User: The target is pseudoazurin from Rhodobacterales: MKMTRRQNLALIGAAAATTALPGAGAAQEDGTVHVVEMLTRDPETGENQVFKPALLRAQPGDTVRFVSEQPGHNSQSNDDLIPEGGETWEGRINQEVEVTLETEGTYPYYCLPHQTAGMVGLILVGDFTSNYEAAKEGRFRGRARQRYEDLFAQADEIRAEEGL

The starting minibinder is: QPESPYDAFEEELLRLGIVEIYDRDIYRRILRRAIKEFVEEEVEDEEDAEEYLEKLEKRLDELVESQIQYLKKKYGKQ

Co-folded model of the target and the binder:
């Protein structure tokens, strides 16, 4: 009795040549532009010194635009905590900044003049797990510490929901 | 009382009656002091506070210009 391990040679009798539908929608999408407002006071919530939204879910190739809606703020990446090879930015006070994020990861950022007041944000790009734990262990000043605890609690929920 | 060093700065300019002079050297000195006092109260670790103050000092001229623009809009003539 001879049983060959090659009995699993499946012969594909019909090559269904009709399945090559290149350009199916998702592969053709340009990146989304996300607007983040830099606010001294959020008129809806009454919170002071905030980015709106403070937590952003994005995909590789998306652009984030920081708008100077109320004066006195900037946006800059926390370069010690972003993913390896990730994009950086550093706006001047009142400068509107656009950054296109290609590198997957977790991107903490802040307003330098208001960092201790908790003016901080978090962008989650694609599979953001590569640097996620290191970003959570960052040193945060003043009210930024509590704000990031809240943001990372929300990000933990996103991570769980997405199976990451 | 102040919610930020920039509020404290504005209050001091009003107290001194100089909110509309827009003198960069005078404003820089007052703003630096307001920032120092606020950060030293808000940041517990002295080394971290000094590191943050150094970052803000590098941007102090930008902060002064931003405050002047804000004050002109708020107190300036139309």
């Amino acid at each position: 009795m001879k049983m060959t391990r090659r009995q699993n040679l499946a012969l594909i009798g019909a090559a269904a040549a009709t399945t090559a539908l290149p350009g199916a929608g998702a592969a053709q999408e340009d990146g989304t532009v996300h607007v983040v407002e830099m606010l001294t006071r959020d008129p809806e919530t009454g919170e002071n010194q905030v980015f709106k939204p403070a937590l952003l879910r994005a995909q590789p190739g998306d652009t984030v635009r920081f708008v100077s809606e109320q004066p006195g703020h900037n946006s800059q990446s926390n370069d010690d905590l972003i993913p390896e090879g990730g994009e950086t930015w550093e706006g001047r006070i009142n400068q509107e900044v656009e950054v296109t994020l290609e590198t997957e990861g977790t991107y903490p950022y802040y307003c330098l003049p208001h960092q201790t007041a908790g003016m901080v944000g978090l962008i989650l790009v694609g599979d953001f797990t590569s640097n996620y734990e290191a970003a959570k262990e960052g040193r945060f000043r003043g009210r930024a510490r509590q704000r990031y605890e809240d943001l990372f609690a929300q990000a933990d929920e996103i991570r769980a929901e997405e199976g990451l | 009382q102040p919610e930020s060093p920039y509020d404290a700065f504005e209050e001091e300019l009003l107290r001194l009656g100089i909110v509309e002079i827009y003198d960069r050297d005078i404003y820089r000195r007052i703003l630096r002091r307001a920032i120092k006092e606020f950060v030293e109260e808000e940041v517990e670790d002295e080394e971290d506070a000094e590191e943050y103050l150094e970052k803000l000092e590098k941007r102090l001229d930008e902060l002064v210009e931003s405050q002047i623009q804000y004050l002109k809009k708020k107190y300036g003539k139309q």

Reply: All structures and binding outcomes here are predictions based on a modeled interface, not measurements.

User: What does Glu51Lys/Gln69Ala do to the binder? In helix 3, Glu51 forms a salt bridge with target Arg141, and Gln69 grazes target Asn94.

Reply: Predicted affinity is lower, so the starting design remains the incumbent. Lys51 hardly reaches Arg141, Ala69 has no lasting contact, and binder Tyr52 loses its hydrogen bond to target Gln115's backbone. Putting a positive charge near arginine probably costs something, though neither change is tested alone.

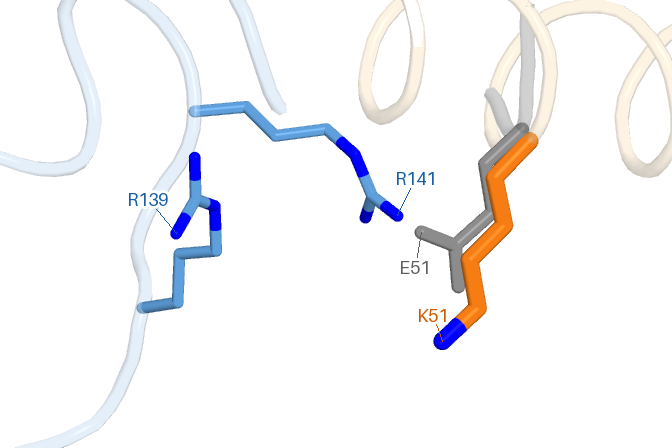
Glu51Lys beside target Arg139 and Arg141, with the old side chain gray, the new one orange and target residues blue. These views use one predicted model apiece and draw its polar contacts as dashes; only those that persist from model to model count as bonds in the text.

User: What about Tyr52Trp/Ser66Phe, also in helix 3? Tyr52 lies against target Leu112, Gln115, Thr116 and Arg141, hydrogen bonding to the backbones of the first two. Ser66 skims target Gly72, Ile93 and Asn94.

Reply: This design is expected to be a far weaker binder. No reliable pose emerges. Either larger ring might crowd the interface, but their effects cannot be separated here.

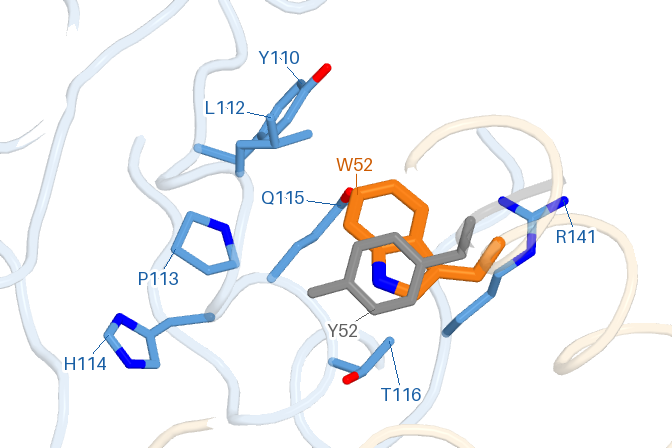
Tyr52Trp with target Leu112, Gln115, Thr116 and Arg141.

User: And Lys36Arg/Arg59Val? Lys36 in helix 2 has no regular target partner. Arg59 in helix 3 forms a salt bridge with target Glu90 and a hydrogen bond to target Gly91's backbone.

Reply: The pair is expected to help, and this design becomes the incumbent. Val59 rests on target Leu112, while Arg36 stays uninvolved. Binder Phe38 now meets target Thr116 and Ala117, and binder Glu3 meets target Asn48. Nonpolar packing may be worth more than a flexible arginine's polar contacts, but the credit belongs to both changes together.

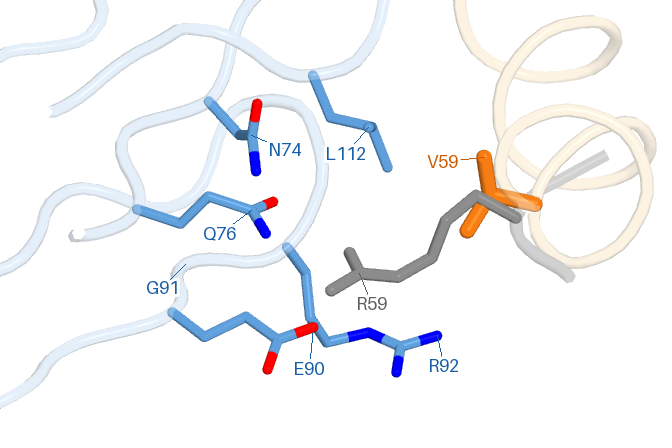
Arg59Val with target Glu90, Gly91 and Leu112.

User: How does Asp48Asn/Leu63Phe fare? In helix 3, Asp48 makes a salt bridge to target Arg141, and Leu63 sits against target Ile93 and Pro113.

Reply: It is predicted to destabilize the complex greatly. The binder cannot be placed with confidence. Removing the charge, crowding the leucine's site, or both could be responsible.

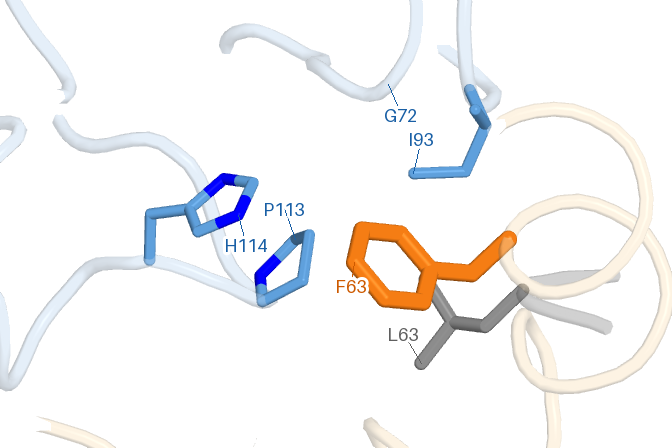
Leu63Phe with target Ile93 and Pro113.

User: What happens with Glu62Trp? This helix 3 glutamate lies along target Arg92 and Ile93, with a salt bridge to the former and a hydrogen bond to the latter's backbone.

Reply: Predicted affinity is much lower. Trp62 still touches Ile93 but makes neither polar interaction, which suggests that bulk cannot replace a carboxylate serving both partners.

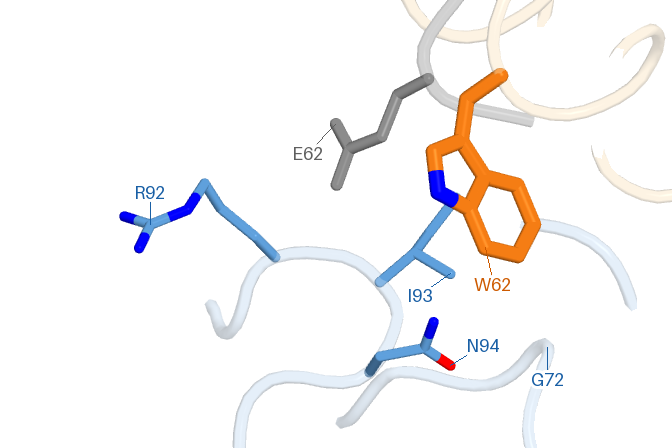
Glu62Trp with target Arg92 and Ile93.

User: Tyr70, farther along helix 3, has no lasting target contact. What does Tyr70Glu do?

Reply: It is expected to hurt. Glu70 reaches target Pro71, but the packing recently gained by binder Glu3 and Phe38 disappears. Those losses may outweigh the new contact, though their cause is unclear.

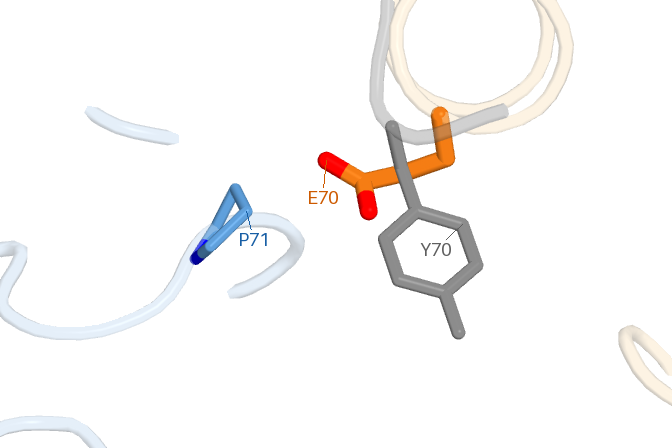
Tyr70Glu beside target Pro71.

User: What of Ser4Thr? Ser4, in the binder's opening loop, just brushes target Gln49 and His114.

Reply: This change is predicted to stabilize the complex and joins the incumbent. Thr4 settles against both residues, and binder Val43 meets target Arg141, although binder Glu3 and Phe38 give up some contacts. Threonine's extra methyl group plausibly fills a small gap.

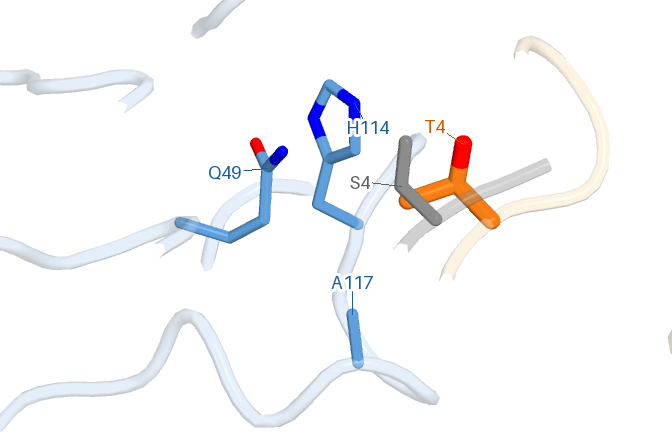
Ser4Thr with target Gln49 and His114.

User: And Tyr52Trp alone? In the incumbent, Tyr52 hydrogen bonds to target Leu112's backbone and still lies among target Leu112, Gln115, Thr116 and Arg141.

Reply: A far weaker binder is expected. Again there is no trustworthy pose, so this change is enough without Ser66Phe. Tryptophan lacks tyrosine's hydroxyl, and its wider ring probably fits this site poorly.

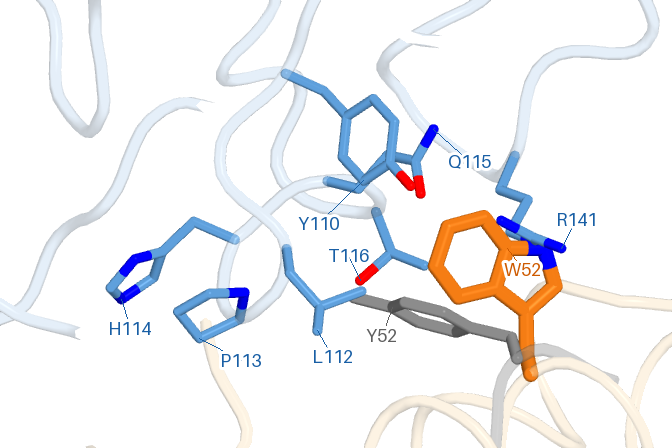
Tyr52Trp laid onto the earlier design's pose, with target Leu112, Gln115, Thr116 and Arg141.

User: Leu56 in helix 3 leans on target Leu112. How about Leu56Ala?

Reply: That is expected to hurt considerably. Ala56 only grazes target Pro113, the pose shifts, and binder Tyr6 loses its hold on Pro113. New polar contacts appear but seem not to compensate. The leucine's bulk likely helps seat the binder.

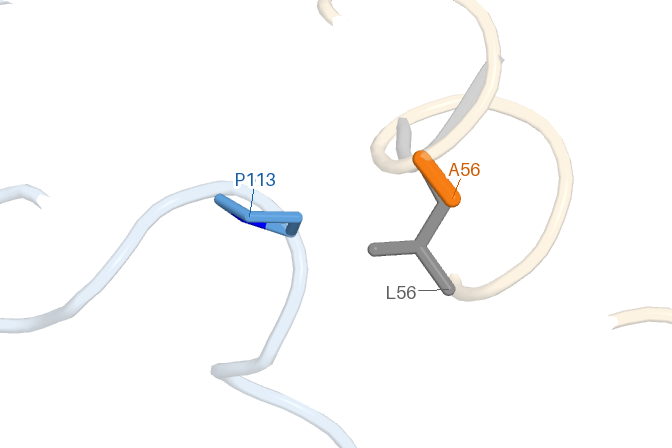
Leu56Ala near target Pro113, with the old binder laid onto the new pose.

User: What about Glu3Asp? In the opening loop, Glu3 currently hydrogen bonds to target Asn48.

Reply: Predicted affinity is essentially unchanged, and the incumbent keeps Glu3. Asp3 forms a salt bridge with target Arg143 instead, apparently an even trade.

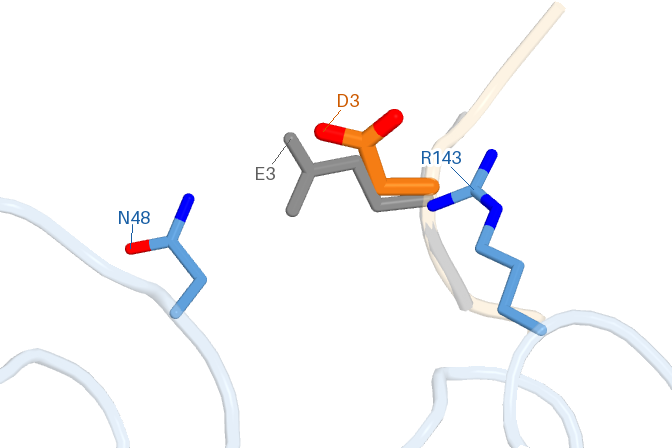
Glu3Asp with target Asn48 and Arg143.

User: And Glu51Gln/Val59Asp? Glu51 now only skims target Arg141, while Val59 rests on target Leu112.

Reply: Together they are predicted to destabilize the complex severely. No dependable pose is found. A carboxylate beside leucine would be costly to strip of water, making Asp59 the likelier cause, but it is not isolated.

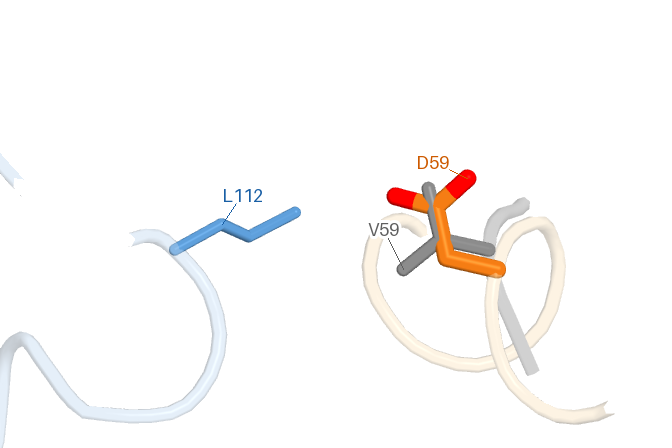
Val59Asp beside target Leu112.

User: Pro5 in helix 1 makes no consistent target contact. What follows from Pro5Phe?

Reply: The design is expected to be a weaker binder. Phe5 reaches target Pro113, but binder Tyr6 loses its hydrogen bond to that residue's backbone. The added ring, or the loss of proline's rigidity, may displace the neighboring tyrosine.

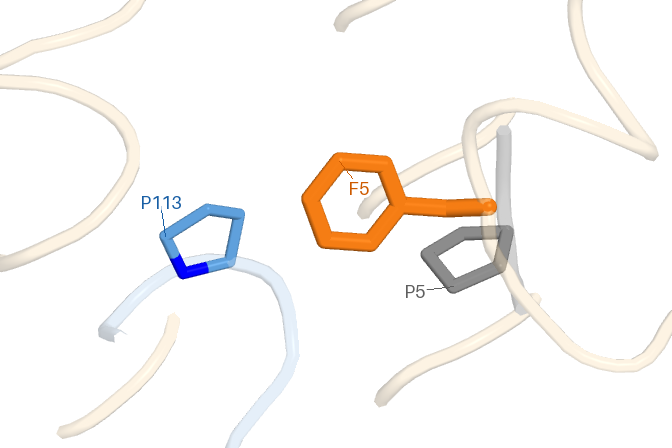
Pro5Phe beside target Pro113.

User: How does Tyr6Leu compare? Tyr6 in helix 1 lies against target Pro113 and His114 and makes that backbone hydrogen bond.

Reply: It is predicted to be about neutral, so Tyr6 stays. Leu6 keeps the Pro113 packing without the hydrogen bond, while binder Glu3 gains contacts with target Thr116 and Arg143, and binder Phe38 with Thr116. Nonpolar bulk, perhaps aided by these adjustments, seems sufficient.

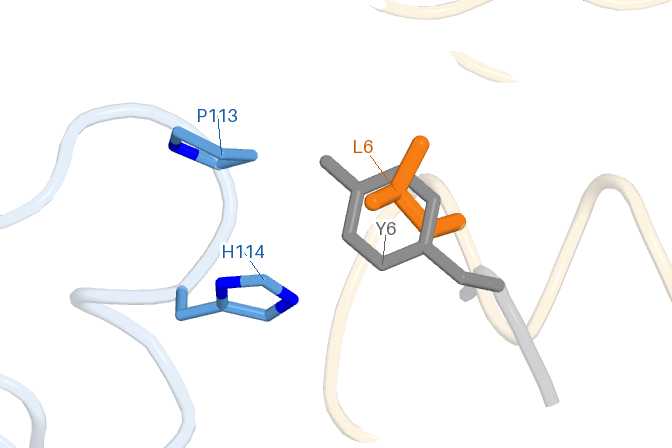
Tyr6Leu with target Pro113 and His114.

User: Thr4 sits against target Gln49 and His114. What does Thr4His do?

Reply: Predicted affinity falls sharply. His4 hydrogen bonds to Gln49 but leaves His114, and binder Tyr6 loses both its packing and its bond with target Pro113. The ring may be too large for a space that accepts serine and suits threonine.

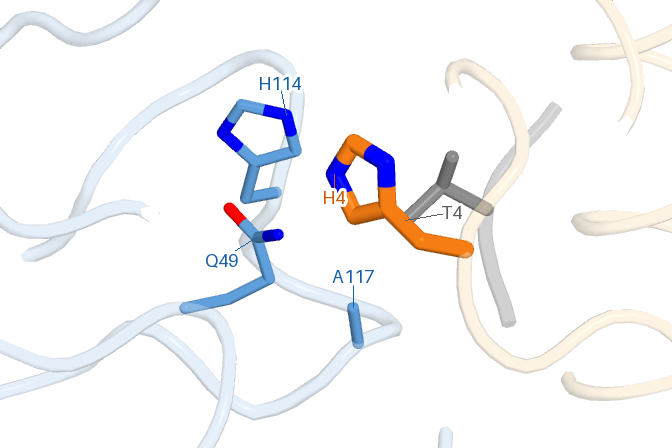
Thr4His with target Gln49 and His114.

User: And Ser66Asn? Ser66 in helix 3 lightly touches target Gly72, Ile93 and Asn94.

Reply: Predicted affinity is higher, making this the incumbent. Asn66 hydrogen bonds to Asn94, probably because its amide reaches farther than serine's hydroxyl. Binder Glu42 also gains a hydrogen bond to target Thr116, and binder Leu56 meets target Pro113.

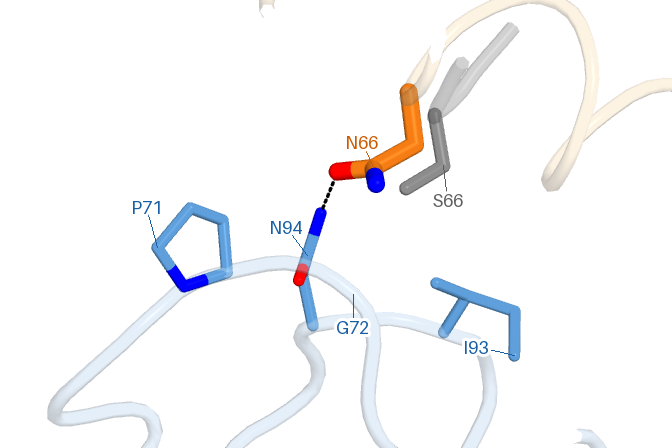
Ser66Asn with target Gly72, Ile93 and Asn94.

User: What about Tyr6Ser? Tyr6 still covers target Pro113 and His114 and bonds to the Pro113 backbone.

Reply: It is expected to hurt badly, and the incumbent stands. Ser6 has no lasting target contact, and the bond from binder Glu42 to target Thr116 disappears. Since leucine is tolerated here, size appears to matter more than a hydroxyl.

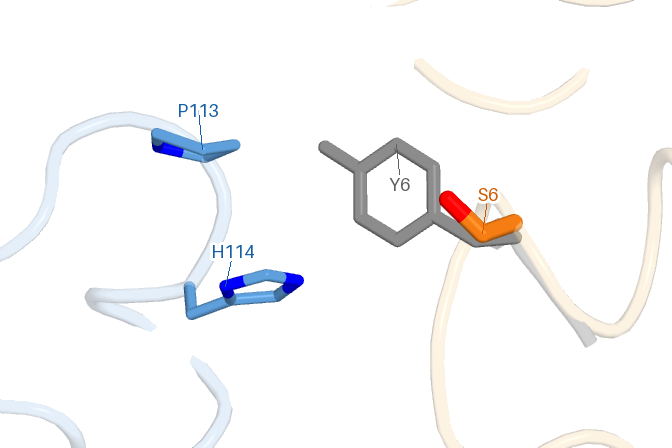
Tyr6Ser with target Pro113 and His114.

User: Which design comes out best overall?

Reply: The one carrying Ser4Thr/Lys36Arg/Arg59Val/Ser66Asn, which has a confidently modeled interface and is expected to be a far stronger binder than the start: QPETPYDAFEEELLRLGIVEIYDRDIYRRILRRAIREFVEEEVEDEEDAEEYLEKLEKVLDELVENQIQYLKKKYGKQ

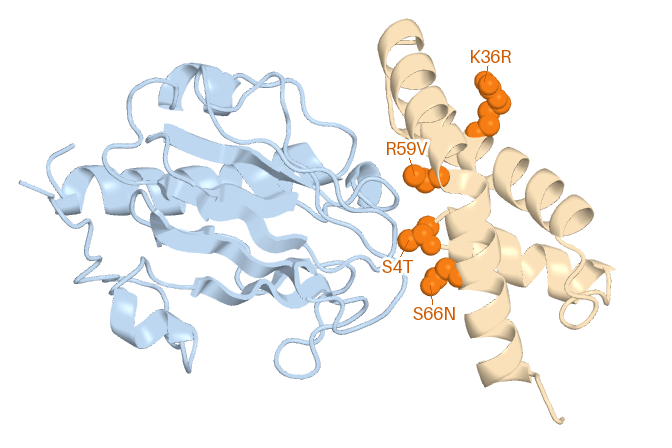
The final complex, with the target pale blue, the binder pale orange and side chains that differ from the start as orange spheres.

User: What does this target want from a binder?

Reply: The predictions favor a nonpolar face on helix 3, with binder Leu56, Val59 and Leu63 covering target Ile93, Leu112 and Pro113. Beside it, they favor tyrosine at binder position 52, bonded to the Leu112 backbone, a sizable residue such as tyrosine or leucine at 6, and a compact threonine at 4.

Around that core they favor matched polar partners: binder Glu62 with target Arg92 and the Ile93 backbone, and binder Asn66 with target Asn94. Binder Asp48 also pairs with target Arg141, and binder Glu42 with target Thr116, though neither is tested alone. Binder position 3 accepts either acidic residue.

They disfavor tryptophan at binder positions 52 or 62, histidine at 4, very small residues at 6 or 56 and, less certainly, a negative charge at 59 or a positive one at 51. As binder Phe5 and Glu70 suggest, a new contact can still leave predicted affinity lower when existing ones are lost.